# Refining an antibody Fv against a Lachnospiraceae DUF3783 protein

The starting design is an antibody Fv modelled against a DUF3783 domain-containing protein from Lachnospiraceae. All structures and outcomes here come from computation, not from experiment.

Target sequence: MEKKILYIHRKDVDKVNKVRGVAIIRKIRLLSAPEEEILSLPEDAELLKFIGFSPKEVGEFLTDLKKLGIRVDLKCMETEHNRDWSLLQLYKELEEEHQYMTARRQEQQNEENPS

Starting design: VH: QVQLVQSGAEVKKPGSSVKVSCKASGGTFSNDIISWVRQAPGQGLEWMGWIIPIRGSTNYAQKFQGRVIITADESSNTAYMELNSLKSEDTAVYYCAKRKKFGLSAESGPGQLIFDIWGQGTMVTVSS VL: DIVLTQTPLSLPVSLGDQASISCRSSQSYENEFFPNYVHWYLQKPGQSPKLLIYKNDFRESGVPDRFSGSGSGTDFTLKISRVEAEDLGVYFCSQGGEDNTLTFGAGTKLELK

Co-folded model of the target and the binder:
């Protein structure tokens, strides 16, 4: 199955070039999104979507990014559930889940270890 | 708050079919995964399959492949599970369940199937 | 084909005891970015299953903090710090596979001595 990524960063061109560079070296196809969809995102939006990857292959790619000092908080694999989501819907779901789980983790830690 | 309400208990003869319904009230499940899980008397939980109602796509457990048909009617907010060629071993309570919203991202790992809302169950008895 | 092995299958307790339930997964692959996750359900007599813990250690809304989940790799644990009467029932762990299939453990019955 052909491996593809969609990587969006609205502001950091250097980071975009580095992420795309890793994809090119690994012969991963680069997808783009329509400009109007990208412009519907927040100004600081960043996300990474993997298509046709196994979890092992995602891990290898993310390890390459980590070696370059690159971290992407909002990331997903394409599933049958999310494959037809608009870019804005995808971003909102990823951001909401990330914020919820981060806050839930801290709230639960405070309950278990009050100071 | 979404609730799942299932059709009533059924008594069936071997060789027949049963179709159990699962209706969402207080919301919709068009963007969700609906799963069917059964439990024979005194036994554990057994996954049968799921459907994505908006897409109509399904995934069936291998044990039930060829005997189970899971469908959804988006306009009526109802999912259905049909089990054919019934045997006495199919006597069980049949549950529908809706997947929890937060479990879809890559951070959740592959195949995160977390079910936070369950129907009340439908007893299906297969006897001569 | 994931197999989830729960131990013990029956756990007799007195009210106020600590209880610990194990779930071991046959799924061996994970990485830093995709850890193995299990989820825990409680089924009280005559009731539908209810979600307790998801993604190893997140409590579902309304679940008391006496319930905690832990584990990584292939070994996962559900603990109850002080068992109450409403905690009695059958506990199931679950896991989804890469092929989007769902597996349940056989269950652990928490019951009074």
């Amino acid at each position: 199955m052909e491996k593809k990524i969609l990587y969006i960063h609205r502001k950091d061109v250097d980071k975009v070039n580095k992420v795309r560079g890793v994809a090119i070296i690994r012969k991963i196809r680069l997808l783009s999104a329509p400009e109007e969809e990208i412009l519907s995102l927040p100004e600081d939006a960043e996300l990474l979507k993997f298509i046709g990857f196994s979890p092992k292959e995602v891990g290898e790619f993310l390890t390459d990014l980590k070696k370059l000092g690159i971290r992407v908080d909002l990331k997903c694999m394409e599933t049958e559930h999310n494959r037809d989501w608009s870019l804005l819907q995808l971003y909102k779901e990823l951001e909401e889940e990330h914020q919820y789980m981060t806050a839930r983790r801290q709230e639960q830690q405070n309950e278990e270890n009050p100071s | 708050q979404v609730q799942l309400v299932q059709s009533g208990a059924e008594v069936k003869k071997p060789g027949s079919s049963v179709k159990v319904s699962c209706k969402a009230s207080g919301g919709t499940f068009s963007n969700d995964i609906i799963s069917w899980v059964r439990q024979a008397p005194g036994q554990g939980l057994e996954w049968m399959g799921w459907i994505i109602p908006i897409r109509g796509s399904t995934n069936y457990a291998q044990k039930f492949q060829g005997r189970v048909i899971i469908t959804a009617d988006e306009s009526s907010n109802t999912a259905y599970m049909e089990l054919n060629s019934l045997k006495s071993e199919d006597t069980a309570v049949y549950y529908c369940a809706k997947r929890k919203k937060f479990g879809l991202s890559a951070e959740s790992g592959p195949g995160q199937l977390i079910f936070d809302i369950w129907g009340q169950g439908t007893m299906v008895t297969v006897s001569s | 084909d994931i197999v989830l092995t729960q131990t013990p299958l029956s756990l007799p307790v007195s009210l106020g005891d600590q209880a610990s339930i194990s779930c071991r997964s046959s799924q061996s692959y994970e990485n830093e970015f995709f850890p193995n996750y299990v989820h825990w359900y409680l089924q009280k007599p005559g009731q539908s299953p209810k979600l307790l813990i998801y993604k190893n250690d997140f409590r579902e809304s309304g679940v008391p903090d006496r319930f905690s989940g832990s584990g990584s790799g292939t070994d996962f644990t559900l603990k109850i710090s002080r068992v109450e009467a409403e905690d009695l029932g059958v506990y199931f762990c679950s896991q989804g596979g890469e092929d989007n299939t769902l597996t349940f453990g056989a269950g652990t019955k928490l019951e009074l001595k």

Residues are numbered sequentially along each chain. Heavy-chain CDR-H3 lies against target W85, E96, E97 and Y100 and pairs its backbone with target K75, while CDR-H1 and CDR-H2 meet the target loop around E80 and H81. Light-chain CDR-L1 covers the helical target surface from P55 to K66, and CDR-L2 follows another from M101 to E112.

## Heavy-chain G103Y + A106V

This CDR-H3 variant outperforms the starting design in silico. V106 keeps alanine's backbone hydrogen bond to target K75 and adds packing against target F50, V58, K75 and C76. Y103 makes a backbone hydrogen bond to target E97, which glycine only grazed, and heavy-chain L104 gains contact with target C76, N82 and L90. Fuller hydrophobic packing probably helps, though neither substitution is tested alone. Both are carried forward.

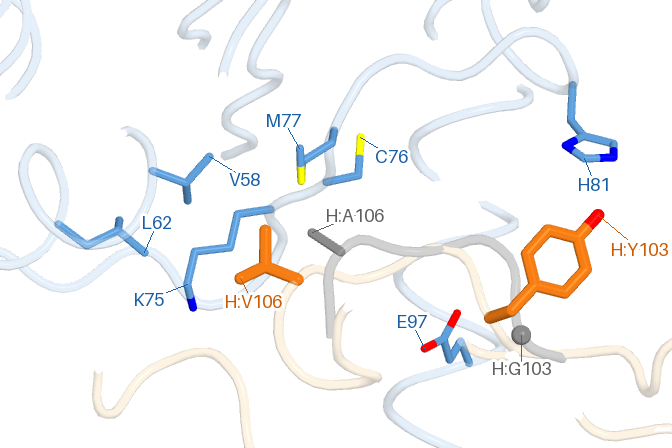
Heavy-chain G103Y + A106V, with old side chains in gray, new ones in orange, and target residues including V58, K75, C76 and E97 in blue. Here and below, any dashes link polar atoms that lie close in one sampled model; a bond that most other predictions lack is treated as absent in the text.

## Heavy-chain S108Y + light-chain R59W

The pair is predicted to be severely damaging compared with the best design so far, and is dropped. In CDR-H3, S108 had hydrogen-bonded to target E97; in CDR-L2, R59 had formed salt bridges with target E111 and E112. Bulky aromatics may suit these acidic partners poorly, but the variant cannot be placed reliably, so its contacts are unknown.

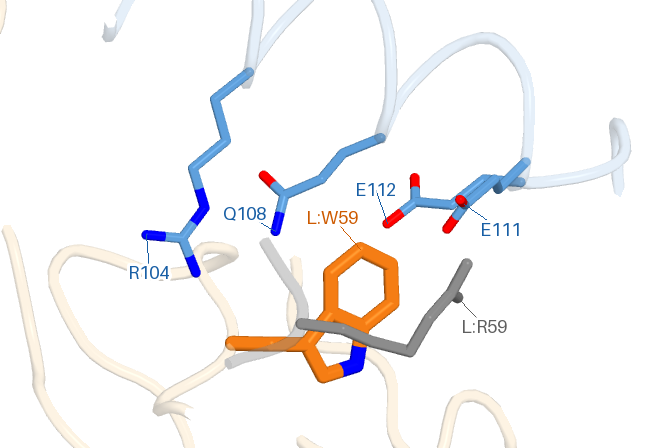
Light-chain R59W with target R104, Q108, E111 and E112.

## Heavy-chain E107D + light-chain D57Y

This variant comes out far behind in the prediction and is set aside. In CDR-H3, the shorter D107 retains the salt bridge to target K75. In CDR-L2, Y57 loses aspartate's salt bridge to target R105 and its backbone hydrogen bond to target Q108. Heavy-chain F102 also loses its packing. Tyrosine may fit poorly against the helix, but the two substitutions' effects cannot be separated.

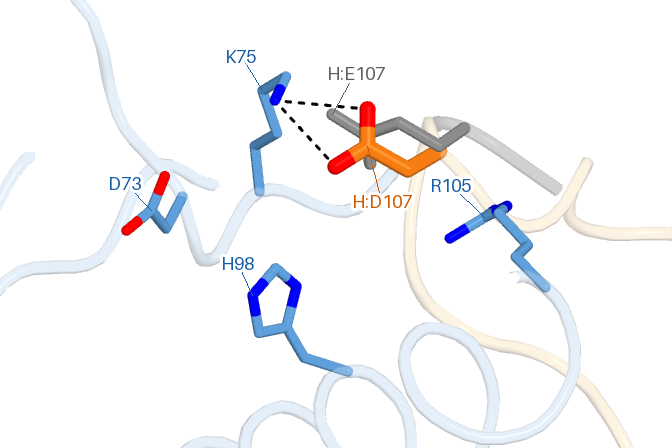
Heavy-chain E107D with target D73, K75, H98 and R105.

## Heavy-chain S108T + light-chain F33W

Together these substitutions underperform in silico, and neither is kept. T108 preserves the hydrogen bond to target E97. In CDR-L1, W33 keeps phenylalanine's contact with target L62, adds packing against G59 and K66, and hydrogen-bonds to T63 and the G59 backbone. Heavy-chain P110 loses contact with target P55, but the contacts do not clearly explain the setback.

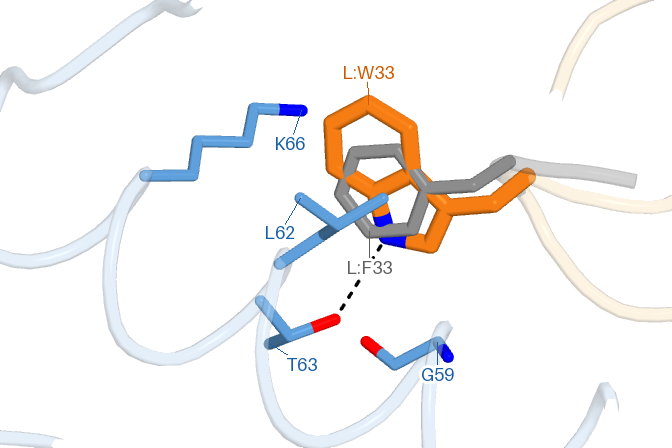
Light-chain F33W beside target G59, L62, T63 and K66.

## Heavy-chain D32S

D32S is predicted to be tolerated, without benefit, and is not adopted. Both residues at this CDR-H1 position only brush target H81, which may be why the charge matters little. Heavy-chain Y103 gains a hydrogen bond and packing with that histidine, to no net effect.

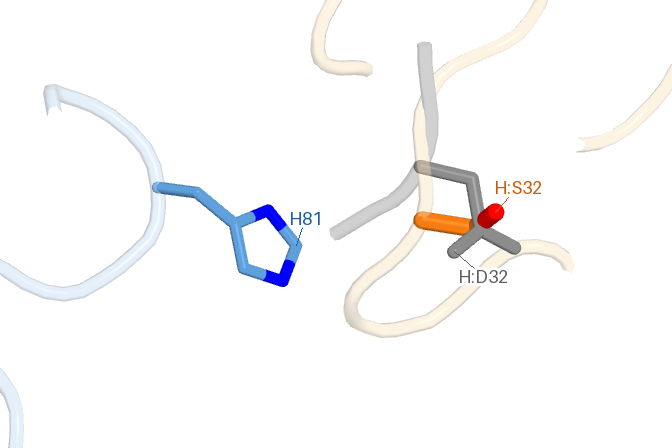
Heavy-chain D32S near target H81.

## Heavy-chain R55P + Y103F + S108P + light-chain F58Y

The combination is computed to be highly unfavorable and is discarded. In CDR-H2, R55 had engaged target E80 and D84. Y103 and S108 had hydrogen-bonded to target E97, and F58 in CDR-L2 had rested against target M101, R104 and R105. No dependable model of the new complex emerges. The prolines remove polar side chains and could distort their loops, although any of the substitutions might contribute.

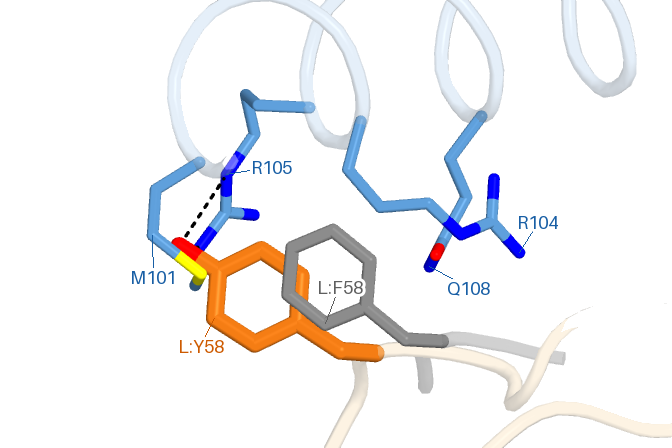
Light-chain F58Y with target M101, R104, R105 and Q108.

## Heavy-chain V106T + light-chain F34R

These substitutions are predicted to weaken binding sharply, so the best design so far stands. V106 had nestled among target F50, V58, K75 and C76, and F34 in CDR-L1 had covered target P55 and V58. The new arrangement is uncertain, but bringing a hydroxyl and a charge to these largely nonpolar surfaces is plausibly costly.

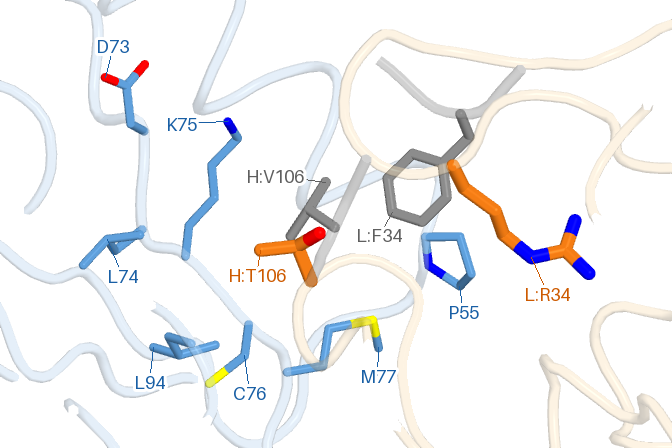
Heavy-chain V106T + light-chain F34R with target residues including P55, K75, C76 and M77.

## Light-chain R59G

R59G comes out behind in the prediction and is not kept. Glycine retains the backbone hydrogen bond to target R104 but gives up the contacts with target Q108 and the salt bridges to E111 and E112. This suggests that a long, positive side chain is useful at this acidic end of the helix.

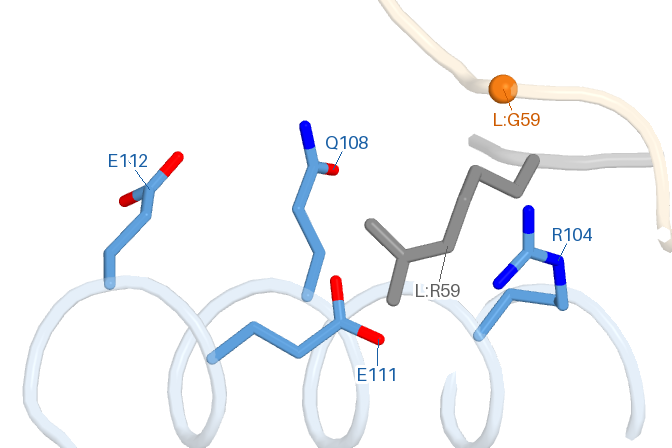
Light-chain R59G alongside target R104, Q108, E111 and E112.

## Heavy-chain S57G

The prediction is essentially unchanged by S57G, and serine stays. This CDR-H2 position loses its hydrogen bond to target E80, while heavy-chain R55 gains packing against target D84. The bond appears either minor or readily compensated.

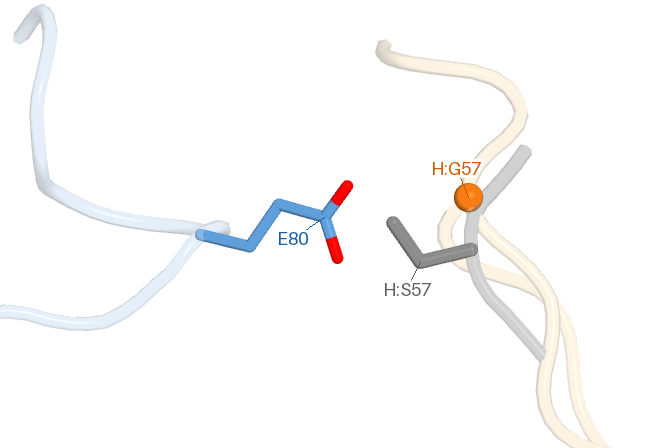
Heavy-chain S57G next to target E80.

## Light-chain D57S

D57S is computed to be neutral and is not carried forward. Serine keeps the backbone hydrogen bond to target Q108 but loses the salt bridge to target R105. That bridge therefore seems dispensable, and its loss alone is unlikely to explain the earlier variant containing D57Y.

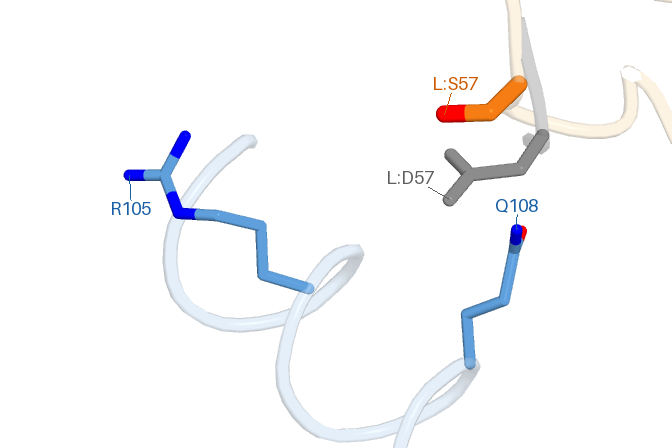
Light-chain D57S with target R105 and Q108.

## Heavy-chain V106I

In silico, V106I underperforms the best design so far, and valine remains. Isoleucine preserves the backbone pairing with target K75 but trades contact with target F50 for M77, while heavy-chain P110 loses contact with target P55. The site may be too snug to take an extra carbon without shifting the loop.

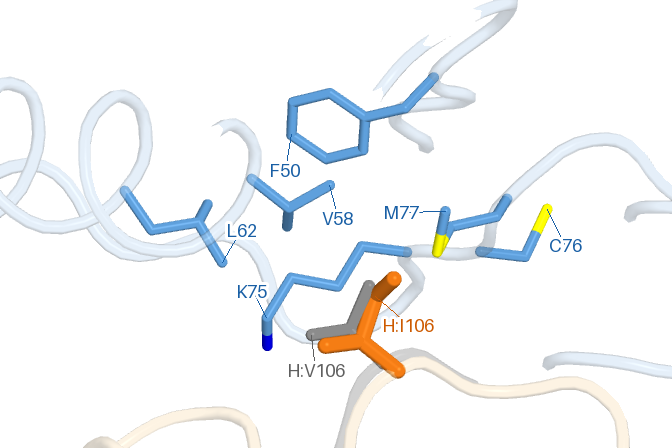
Heavy-chain V106I among target F50, V58, L62, K75, C76 and M77.

## Heavy-chain L104G + light-chain F58N

This variant is predicted to be very damaging and is dropped. L104 had packed against target C76, N82, W85, L90, E93 and L94, and F58 against target M101, R104 and R105. The variant has no trustworthy modelled position. Losing both large hydrophobic side chains probably removes important anchoring, though their shares are unknown.

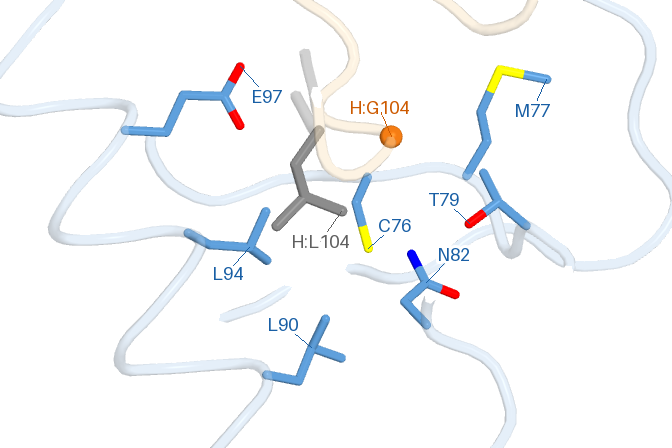
Heavy-chain L104G with target residues including C76, N82, L90, L94 and E97.

## Heavy-chain N31I + F102A

The pair comes out about level in the prediction and is not adopted. In CDR-H1, I31 loses the backbone hydrogen bond to target H81; in CDR-H3, A102 gives up packing against target E96, E97 and Y100. Neighbors may compensate: heavy-chain K101 and Y103 settle against target E97, and heavy-chain L104 gains a backbone bond to target M77, though it sheds some packing.

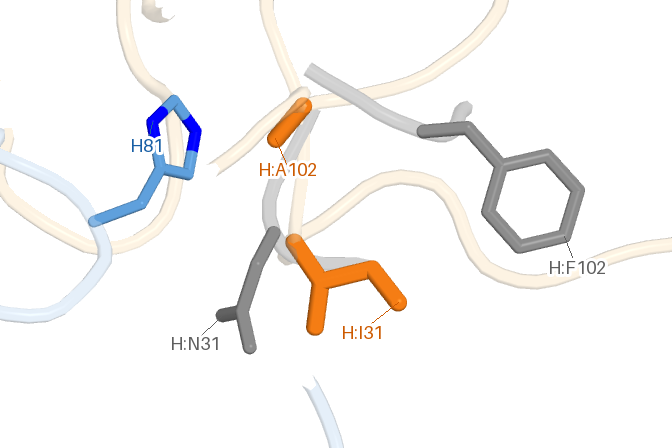
Heavy-chain N31I + F102A near target H81, with the old binder overlaid on the new pose.

## Heavy-chain R99P

R99P is predicted to be advantageous and joins the best design so far. At the base of CDR-H3, proline gives up arginine's hydrogen bond to target H81 and makes no lasting target contact itself. Heavy-chain F102 moves from target E96, E97 and Y100 to H81, heavy-chain K101 meets target Y100, and heavy-chain R55 gains a salt bridge to target E80. The benefit seems indirect, perhaps through a reshaped loop.

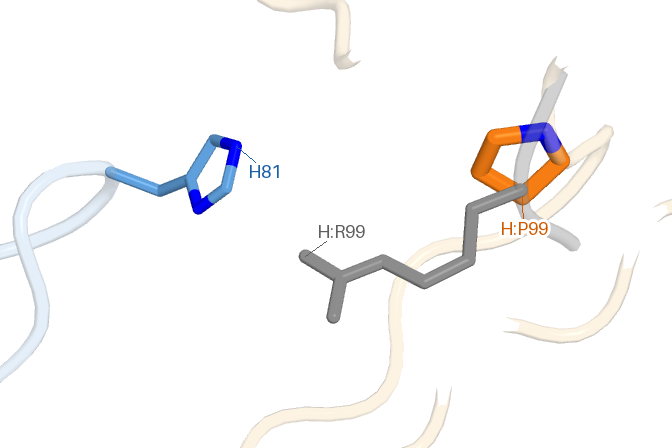
Heavy-chain R99P with target H81.

## Heavy-chain I52L + F102Y + Q112I + light-chain F34Y

This variant comes out ahead of the R99P design in the prediction, and all its substitutions are kept. Y102 stays against target H81, adds hydrogen bonds to target T79 and N82, and picks up packing with target W85 as heavy-chain L104 loses it. Y34 keeps target P55 and M77 and adds V58. In CDR-H2, L52 touches target E80 and H81 as isoleucine did, while CDR-H3 position 112 still has no persistent contact. The Y102 hydroxyl looks well matched to the polar loop, but no substitution can be credited alone.

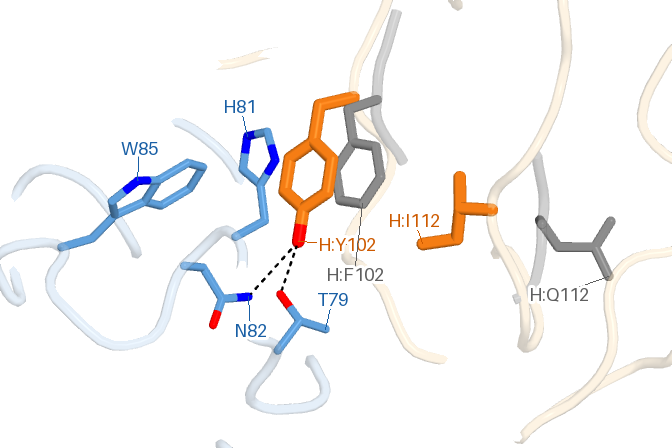
Heavy-chain F102Y + Q112I with target T79, H81, N82 and W85.

## The final design and what this target wants

The best design overall carries heavy-chain I52L + R99P + F102Y + G103Y + A106V + Q112I and light-chain F34Y. It far outperforms the start in silico, and its interface is modelled with confidence.

Final design: VH: QVQLVQSGAEVKKPGSSVKVSCKASGGTFSNDIISWVRQAPGQGLEWMGWILPIRGSTNYAQKFQGRVIITADESSNTAYMELNSLKSEDTAVYYCAKPKKYYLSVESGPGILIFDIWGQGTMVTVSS VL: DIVLTQTPLSLPVSLGDQASISCRSSQSYENEFYPNYVHWYLQKPGQSPKLLIYKNDFRESGVPDRFSGSGSGTDFTLKISRVEAEDLGVYFCSQGGEDNTLTFGAGTKLELK

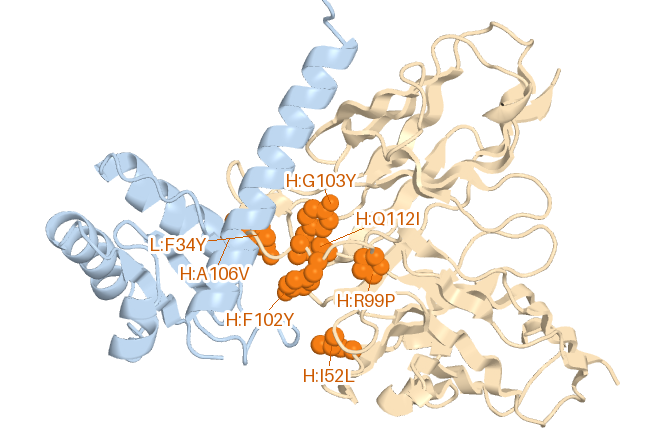
The final complex, with the target in pale blue, the binder in pale orange, and side chains that differ from the start as orange spheres.

The predictions favor an interface centered on heavy-chain CDR-H3. Position 106 is best served by a compact hydrophobic residue, with valine fitting beside target F50 and V58 while its backbone pairs with K75. Leucine at 104 packs against target C76 and L94, and small polar residues at 105 and 108 hydrogen-bond to target E97. Proline is favored at 99, and tyrosines at 102 and 103 belong to favorable combinations.

On the light chain, the favored design has aromatics at 33, 34 and 58 against the target helices, and arginine at 59 facing target E111 and E112. Heavy-chain positions 32 and 57 and light-chain position 57 tolerate smaller residues.

The predictions argue against enlarging heavy-chain V106 to isoleucine or removing the light-chain R59 side chain. With less certainty, because the substitutions came in groups, they also disfavor making the hydrophobic anchors polar or tiny, putting proline at heavy-chain 55 or 108, and replacing polar contact residues with bulky aromatics.